Side-chain choices in a minibinder against a bacterial O-acetyl-ADP-ribose deacetylase

A protein surface that mixes charge, exposed backbone and nonpolar patches poses a chemical problem, because a binder must cover it without paying too much for the water it strips from polar groups. The site considered here, on a bacterial O-acetyl-ADP-ribose deacetylase, is such a surface. A glycine-rich loop and a short strand lie beside a helix in which alanines sit among long, positively charged side chains.

The target sequence is: MTEAMSEKKERRLVIKLNDTSLELVEGDITEQQVEAIVNPSNEKLQLIGGVAGVIKEHGGPAVQEECNRIGGTPVGTAVITGAGKMRFKHVIHAVGPRYGEGDDDRKLASAVRASLALADRHGLKSLALPAISTGNFGFPLERCARILLTEVHRYLQGGTKLQQVVVVLAGEEAYTAFTRELRRGFR

The starting design, a helical minibinder of 66 residues, is: VSAQDIMDYFFEVADIPDPKILDDFYALFQEFFAEYRRLKADPKATDEDIEKAFNRFKEKVEKLLQ

Predicted starting complex, target first:
């Protein structure tokens, strides 16, 4: 199944990497049954639009207030907050690059690693993350898939407490691009 | 010490492919960066204050890498 293209019949692709499942899901990150979700954030940790806007809406003011106390974090890094009124234990705010700013691939890879490391440091067993930087930040979808999946694969080869990592993709095009790259890059 | 200098150092260490040290490194960076932000917001803080904070961070990272 993981080698076949079947996105219209399948909304989920699951592979096992050591003791951790890696899942690609076409869906809404706020609906995932995981302990924490990754917000594709900006450097100022302002919850504006897209996933960040939904987090602000569902989590209430506490998430943004915690972000304000942190005050910001550079591109390529991540910070962790509570989830406010949402049922997640945490939100991890990862800052990916704007495509074209320079060192884009390295910055994206670092944001992904930082998110996974924060999850482990907080004893989380499950995490959902989006295709970081591919919205208004303009990172090409196929390139993001290659970098993100490579870093997740590399991280999960090390000693991790994570049991489940879910990459949540908005729409069929993103899901297809990520499943194609998963097949190409993981044997 | 500029923001660019800080991030150049950050990525030099963050490119090390050892997840065991990366967890602690990211935590040390965030501790330092919180101090850096406080110093940048303080009109009385000097460039030397920032350099001392950055040097303390680098010393902690060096111990981590030993």
């Amino acid at each position: 199944m993981t080698e076949a293209m079947s996105e219209k019949k399948e909304r989920r692709l699951v592979i096992k990497l050591n003791d951790t499942s890696l899942e690609l899901v076409e869906g809404d990150i706020t609906e995932q049954q995981v302990e924490a979700i990754v917000n594709p954030s900006n450097e100022k940790l302002q919850l504006i639009g897209g996933v960040a806007g939904v987090i602000k809406e569902h989590g209430g003011p506490a998430v943004q207030e915690e972000c304000n106390r942190i005050g910001g974090t550079p591109v390529g890094t991540a910070v962790i907050t509570g989830a406010g009124k949402m049922r997640f234990k945490h939100v991890i705010h990862a800052v990916g690059p704007r495509y074209g700013e320079g060192d884009d691939d390295r910055k994206l890879a670092s944001a992904v690693r930082a998110s996974l490391a924060l999850a482990d440091r907080h004893g989380l067993k499950s995490l959902a993350l989006p295709a970081i930087s591919t919205g208004n930040f303009g990172f090409p979808l196929e390139r993001c898939a290659r970098i993100l999946l490579t870093e997740v694969h590399r991280y999960l080869q090390g000693g991790t407490k994570l049991q489940q990592v879910v990459v949540v993709l908005a729409g069929e095009e993103a899901y297809t691009a990520f499943t194609r790259e998963l097949r190409r890059g993981f044997r | 010490v500029s923001a660019q200098d800080i991030m150049d150092y950050f990525f030099e260490v963050a490119d090390i492919p050892d997840p065991k040290i990366l967890d602690d490194f990211y935590a040390l960076f965030q501790e330092f960066f919180a101090e850096y932000r406080r110093l940048k917001a303080d009109p009385k803080a000097t460039d030397e204050d920032i350099e001392k904070a950055f040097n303390r961070f680098k010393e902690k990272v060096e111990k981590l890498l030993q």

All the structures and outcomes described here are computed, and none has been tested by experiment.

In the starting design, Met7, Phe10 and Phe11 of the binder's first helix lie across the target from Pro74 to Ser110, and Asp15 in the following loop pairs with target Arg106 and Arg113. The second helix runs from Asp24, beside target Arg121, through Tyr26, Phe29, Gln30 and Phe33 to Arg37, beside target Gly71. Each variant carries one binder mutation and is compared with the running best, which at first is the starting design.

1. Ala14 to Glu leaves predicted binding about the same. At the end of the first helix, Ala14 hydrogen-bonds to target Arg113 through its backbone. Glutamate instead forms a salt bridge with that arginine and a hydrogen bond to target Ser110, but binder Phe11, Tyr26 and Ala27 each give up some packing. The gains and losses may cancel, and the starting design remains the running best.

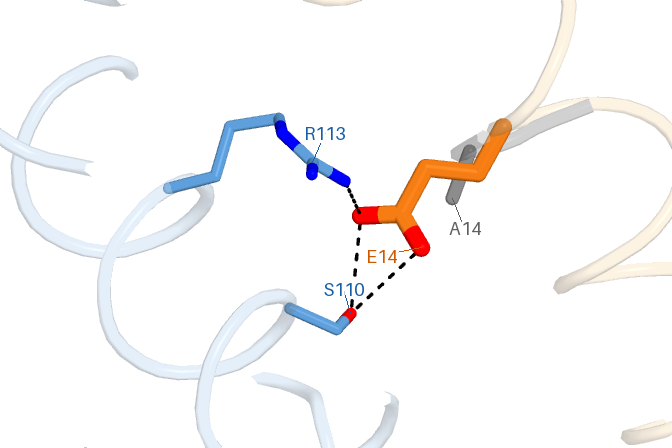
Ala14 to Glu, with the old side chain in gray, the new one in orange, and target Ser110 and Arg113 in blue. Only one of the repeated predictions is pictured each time, with dashes for its possible hydrogen bonds; the text counts only contacts that most of the models share.

2. Leu22 to Tyr is predicted to bind far more tightly. The leucine, early in the second helix, only grazes target Arg113, whereas the tyrosine lies against both Arg113 and Ala117. Nearby, the backbone of binder Ile16 gains a hydrogen bond to Arg113, and binder Asp23 and Tyr26 settle against target Arg121 and Thr77, respectively. Some contacts lapse, including the salt bridge from binder Asp15 to target Arg106. A longer, flat side chain probably suits this spot because it can cover both an arginine and the small alanine one turn along the target helix. This variant becomes the running best.

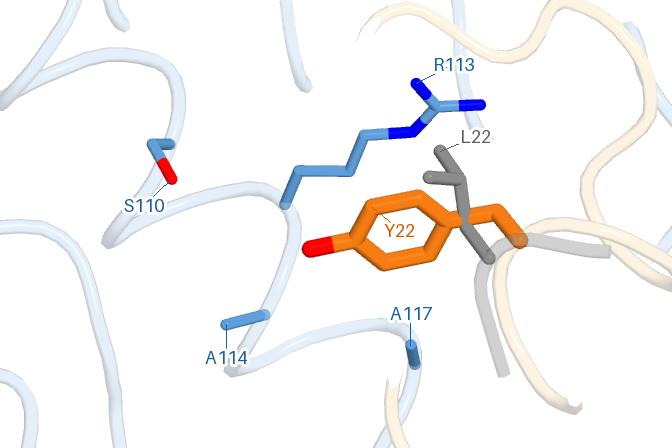
Leu22 to Tyr, beside target Ser110, Arg113, Ala114 and Ala117.

3. Arg37 to Glu scores below the running best. From farther along the second helix, the arginine rests against target Gly71 and Gly72 and hydrogen-bonds to the Gly71 backbone. Glutamate is shorter, cannot donate a hydrogen bond to a carbonyl, and makes no lasting contact with the target. Losing touch with the loop is the likely cost, and Arg37 stays.

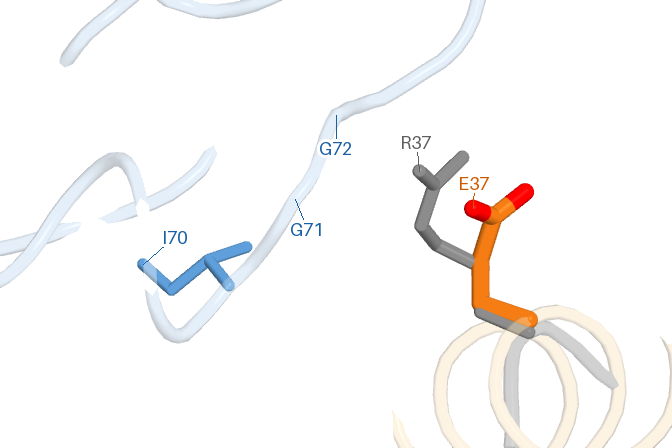
Arg37 to Glu, near target Ile70, Gly71 and Gly72.

4. Ala14 to Ser makes no appreciable difference to predicted affinity. Serine keeps the backbone hydrogen bond to target Arg113 and adds nothing new. A main-chain bond does not call for a particular side chain, and the similar result with glutamate suggests a tolerant position. Alanine is retained.

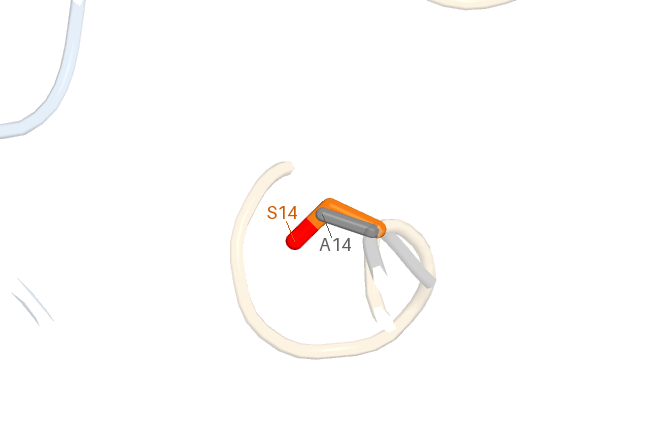
Ala14 to Ser, with no target residue close enough to be drawn.

5. With Tyr26 to Ile, predicted affinity falls sharply. In the running best, Tyr26 spans the target's strand and helix, touching Thr77, Ala114 and Leu118 and hydrogen-bonding to the backbone of Ala78. Isoleucine scarcely reaches Ala114, and the salt bridge between binder Asp23 and target Arg121 also disappears. Nonpolar character alone seems insufficient here, since a short, branched side chain supplies neither the reach nor the hydrogen bond. The mutation is dropped.

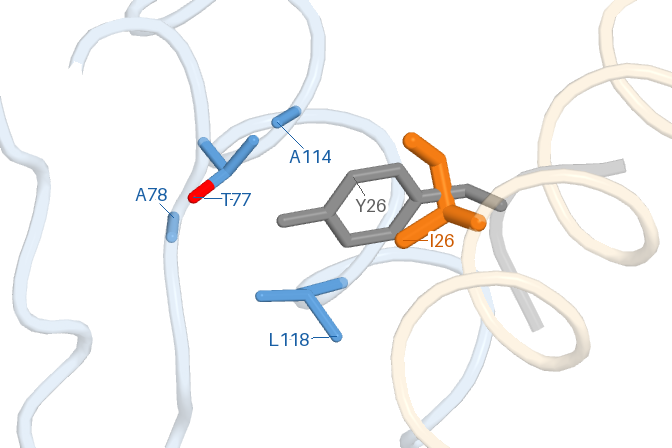
Tyr26 to Ile, with target Thr77, Ala78, Ala114 and Leu118.

6. Tyr26 to Asn is computed to be strongly unfavorable. Asparagine only brushes target Ala114 and Leu118 and makes no bond to Ala78. Binder Tyr22 picks up contact with target Ala114, but binder Ala14 loses its hydrogen bond to target Arg113. A polar group is apparently of little use on a side chain too short to carry it to the strand, and tyrosine is kept.

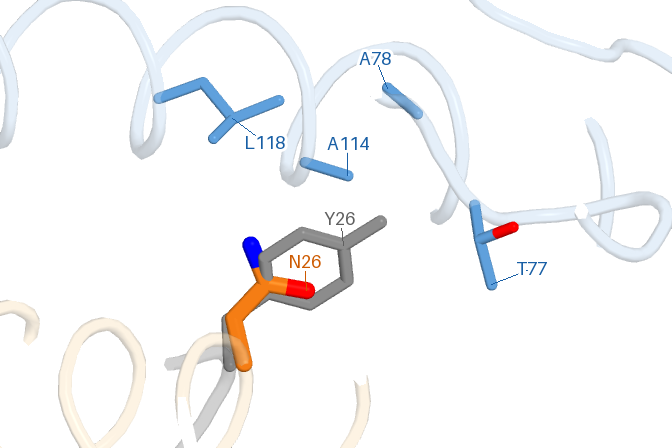
Tyr26 to Asn, with target Thr77, Ala78, Ala114 and Leu118.

7. For Phe11 to Arg, predicted binding is weaker. The phenylalanine projects from the first helix onto target Arg106, Lys107 and Ser110. Arginine and lysine are charged at their tips, but their hydrocarbon stems offer a ring some nonpolar surface. The new arginine hydrogen-bonds to the backbone of target Val75, yet it packs only against Lys107 and brings a positive charge close to that residue's own. Repulsion and reduced packing probably outweigh the new bond, so Phe11 remains.

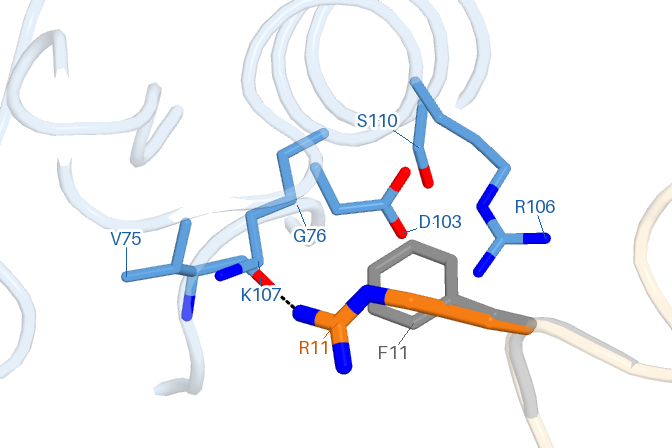
Phe11 to Arg, among target Val75, Gly76, Asp103, Arg106, Lys107 and Ser110.

8. Asp23 to Trp scores about level with the running best. The aspartate, on the second helix, engages target Arg121 through packing, a salt bridge and a backbone hydrogen bond. Tryptophan keeps the backbone bond, covers target Ala117 and Asp120, and hydrogen-bonds to target Tyr155. This looks like an even exchange of a charge pair for broader coverage, and the mutation is not carried forward.

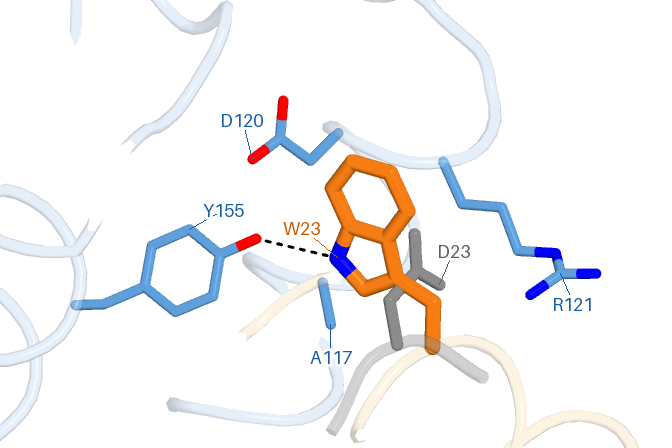
Asp23 to Trp, beside target Ala117, Asp120, Arg121 and Tyr155.

9. Pro19 to Gln is computed to be roughly neutral. Near the start of the second helix, the proline touches target Gly158. Glutamine instead hydrogen-bonds to target Arg113 and lies against Tyr155, while binder Asp23 loses its packing and salt bridge with target Arg121. The rearrangement brings no evident net benefit, and proline stays.

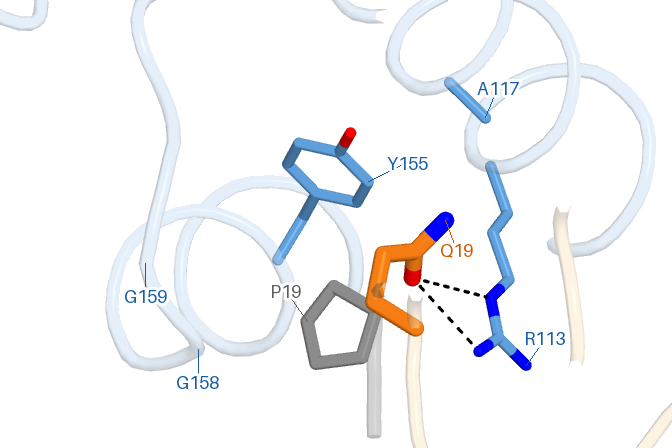
Pro19 to Gln, with target Arg113, Ala117, Tyr155, Gly158 and Gly159.

10. Ile16 to Lys is predicted to bind more weakly. In the loop between the helices, the backbone of Ile16 hydrogen-bonds to target Arg113; with lysine, the partner becomes target Arg154. Binder Asp15 regains its salt bridge to target Arg106, but binder Tyr22 leaves target Ala117 and binder Asp23 loses its charge pairing with target Arg121. A positive charge near this basic surface may shift the loop and unsettle the adjoining helix. Isoleucine is retained.

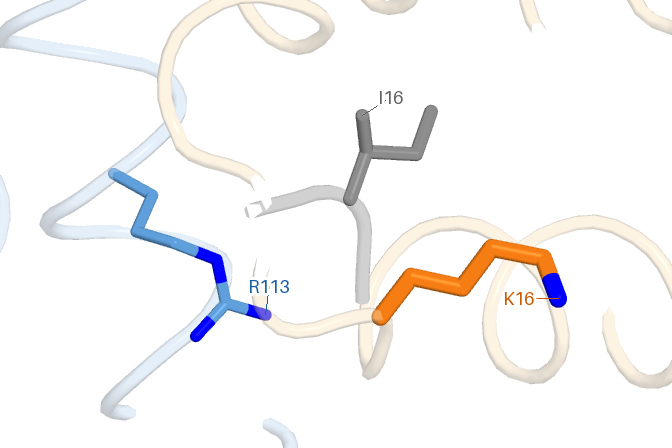
Ile16 to Lys, near target Arg113.

11. After Pro19 to Gly, predicted affinity is essentially unchanged. The contact with target Gly158 goes, and glycine makes only a glancing approach to target Arg113. Since neither glutamine nor removal of the side chain has much effect, the proline's contact probably contributes little. The running best is unaltered.

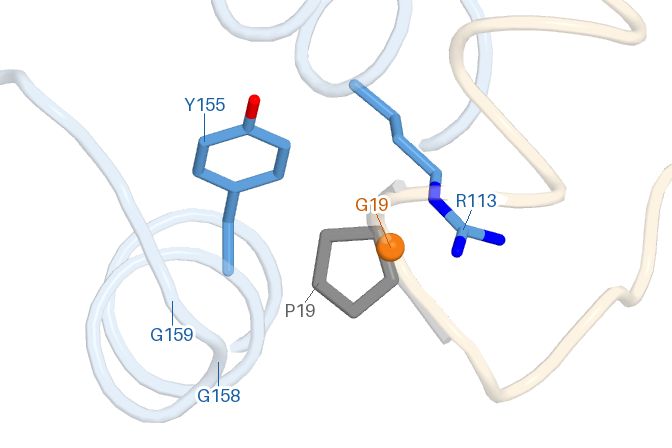
Pro19 to Gly, with target Arg113, Tyr155, Gly158 and Gly159.

12. Tyr26 to Trp scores far below the running best. Tryptophan still meets target Thr77 and Ala114, but misses Leu118 and the hydrogen bond to Ala78. Binder Gln30 also loses its bond to Ala78, as does binder Ala14 to target Arg113. An aromatic ring is therefore not enough in itself. Taken with isoleucine and asparagine, this suggests that the site needs the shape of tyrosine together with its terminal hydroxyl, and Tyr26 stays.

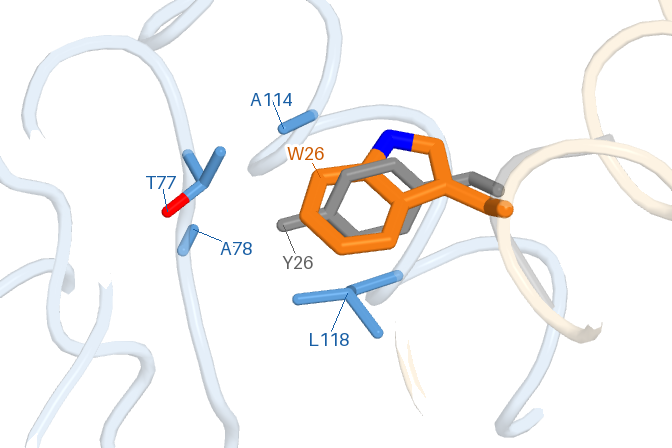
Tyr26 to Trp, with target Thr77, Ala78, Ala114 and Leu118.

13. With Asp23 to Ile, predicted affinity rises. Isoleucine gives up the salt bridge and backbone hydrogen bond to target Arg121 and nestles against Ala117, Asp120 and Arg121. Elsewhere, binder Phe10 loses contact with target Thr77. An exposed salt bridge often yields little because water solvates both partners well, so close nonpolar packing may be worth more. Tryptophan brought no gain here, perhaps because it did not also pack against Arg121. This variant, carrying Tyr22 and Ile23, becomes the running best.

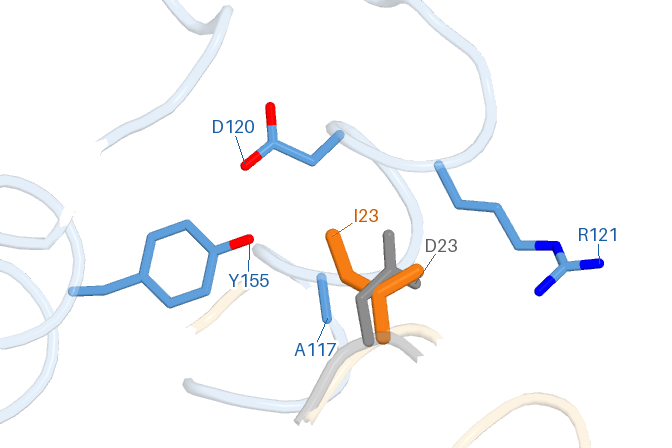
Asp23 to Ile, beside target Ala117, Asp120, Arg121 and Tyr155.

14. Tyr22 to Asn is computed to be unfavorable. Where the ring covered target Arg113 and Ala117, asparagine only skims them and Tyr155. Binder Ile16 loses its hydrogen bond to Arg113, and binder Tyr26 loses its hold on target Thr77 and Ala78. New packing by binder Phe10 and Phe11 does not compensate. As the comparison with leucine also suggests, the ring seems both to cover the target helix and to steady its own neighbors. Tyr22 is kept.

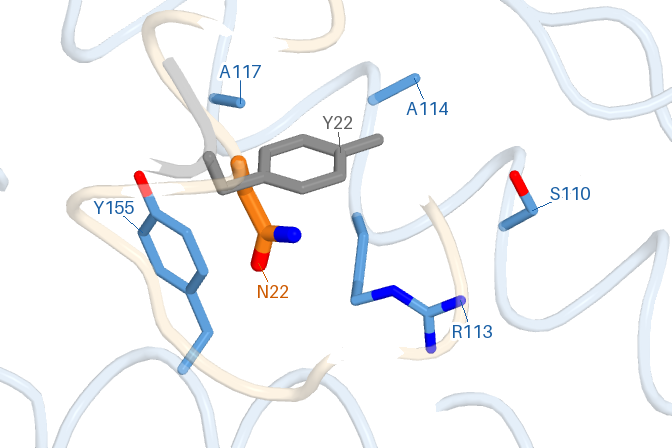
Tyr22 to Asn, among target Ser110, Arg113, Ala114, Ala117 and Tyr155.

15. Arg37 to Leu is predicted to bind about as tightly as the running best. Leucine lacks the hydrogen bond to target Gly71 and the contact with Gly72, but still rests against Gly71, and binder Met7 gains contact with target Thr77. The hydrogen bond thus appears dispensable, and glutamate may have fared worse because it left the loop altogether. Arginine remains in place.

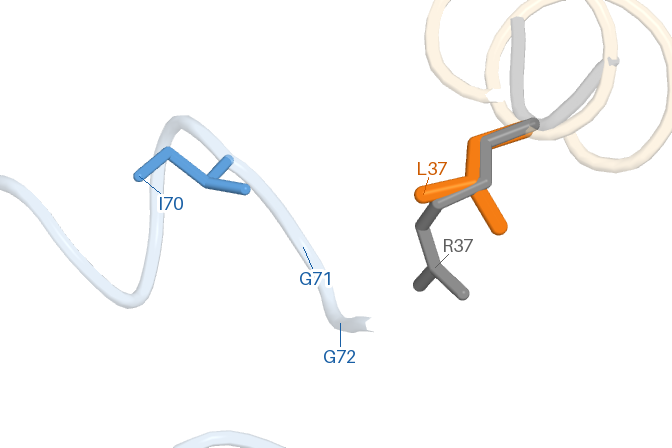
Arg37 to Leu, near target Ile70, Gly71 and Gly72.

16. For Phe29 to Ile, predicted binding is much weaker. From the middle of the second helix, the phenylalanine covers target Pro74 and Thr77, while isoleucine reaches only Thr77. Binder Tyr26 leaves Thr77 and forms hydrogen bonds to target Ser110 and Arg113. Binder Ile16 loses its bond to Arg113, and binder Tyr22 its contact with target Ala117. Aromatic rings stack well on proline, and this pairing may help hold the whole helix in register. Phe29 stays.

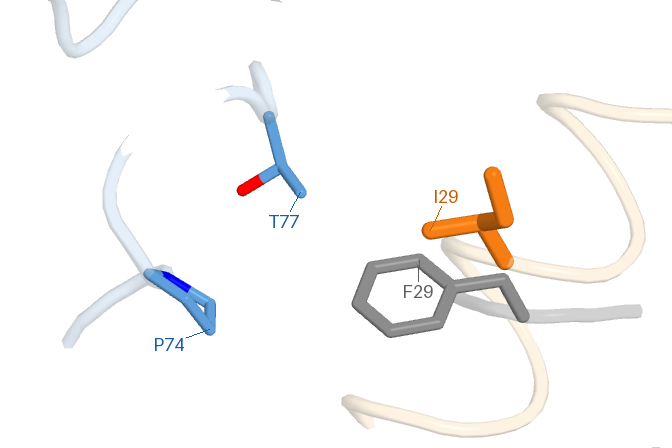
Phe29 to Ile, with target Pro74 and Thr77.

17. Phe11 to Pro causes a large fall in predicted affinity. The packing against target Arg106, Lys107 and Ser110 vanishes, and proline finds no consistent partner. On the other helix, binder Gln30 loses its bond to target Ala78 and binder Arg37 its packing against target Gly71 and Gly72. Proline lacks the amide hydrogen that a helix needs, so distortion of the binder may add to the cost of removing the ring. The mutation is dropped.

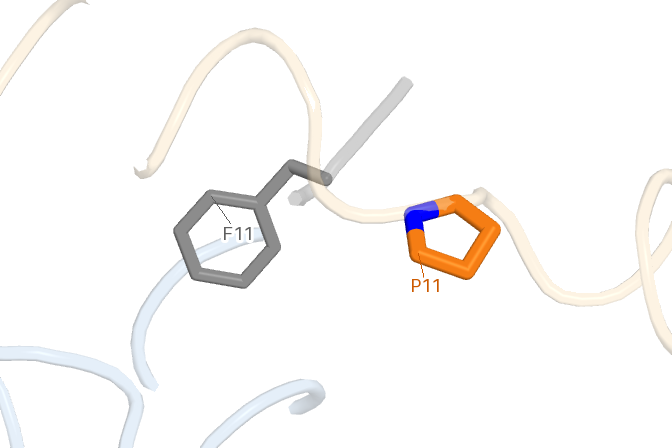
Phe11 to Pro, with the old binder laid onto the new pose and no target residue close enough to be drawn.

18. Phe11 to Leu leaves predicted binding much as it was. Leucine keeps the contacts with target Arg106 and Lys107, though not with Ser110. Binder Phe10 and Tyr22 gain contact with target Thr77 and Ala114, respectively, while binder Arg37 slips off target Gly72. Set beside arginine and proline, this suggests that position 11 needs a sizable nonpolar residue compatible with a helix, but not necessarily a ring. Phenylalanine is retained.

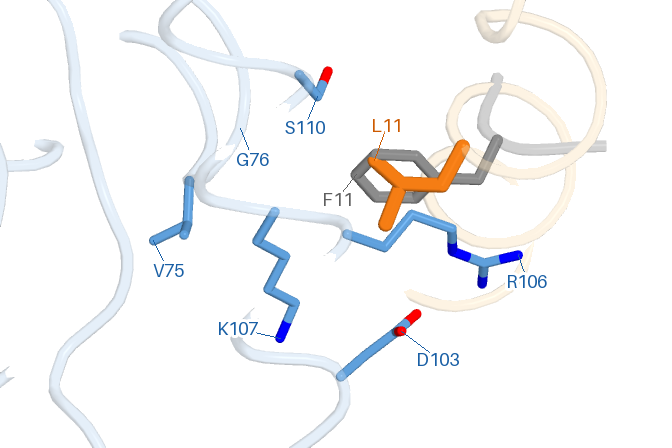
Phe11 to Leu, among target Val75, Gly76, Asp103, Arg106, Lys107 and Ser110.

The best design overall is variant 13, which combines Leu22 to Tyr with Asp23 to Ile. It scores far above the starting design, and its interface is predicted with confidence.

Its sequence is: VSAQDIMDYFFEVADIPDPKIYIDFYALFQEFFAEYRRLKADPKATDEDIEKAFNRFKEKVEKLLQ

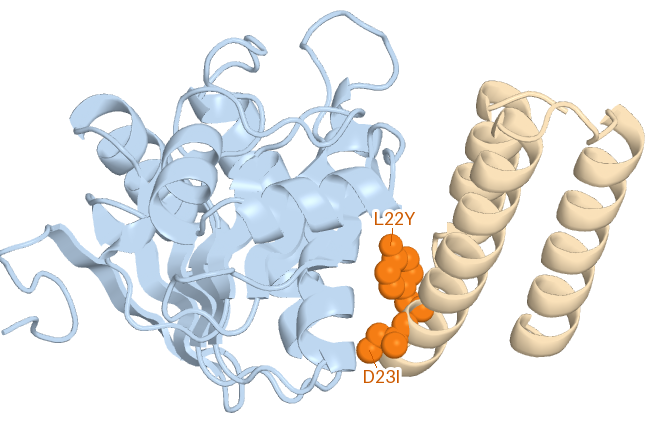
The whole final complex, with the target in pale blue, the binder in pale orange, and the mutated side chains Tyr22 and Ile23 as orange spheres.

Although this site is rich in positive charge, the predictions favor a binder that covers it with well-fitted aromatic and aliphatic side chains, chiefly from the second helix. At binder position 26 they favor tyrosine, which spans target Thr77, Ala114 and Leu118 and bonds to the Ala78 backbone. They also favor phenylalanine at 29 over target Pro74, tyrosine at 22 along target Arg113 and Ala117, and a compact nonpolar residue such as isoleucine at 23 against target Ala117, Asp120 and Arg121. Toward the edges, phenylalanine or leucine serves at binder position 11, and arginine or leucine at 37. Positions 14 and 19 tolerate the replacements tried.

The predictions disfavor shorter side chains at binder positions 22, 26 and 29, the bulkier tryptophan at 26, proline or arginine at 11, lysine at 16 and glutamate at 37. An added hydrogen bond or salt bridge does not by itself raise predicted affinity, so each mutation is best judged by the surface it covers and by what happens to the contacts around it.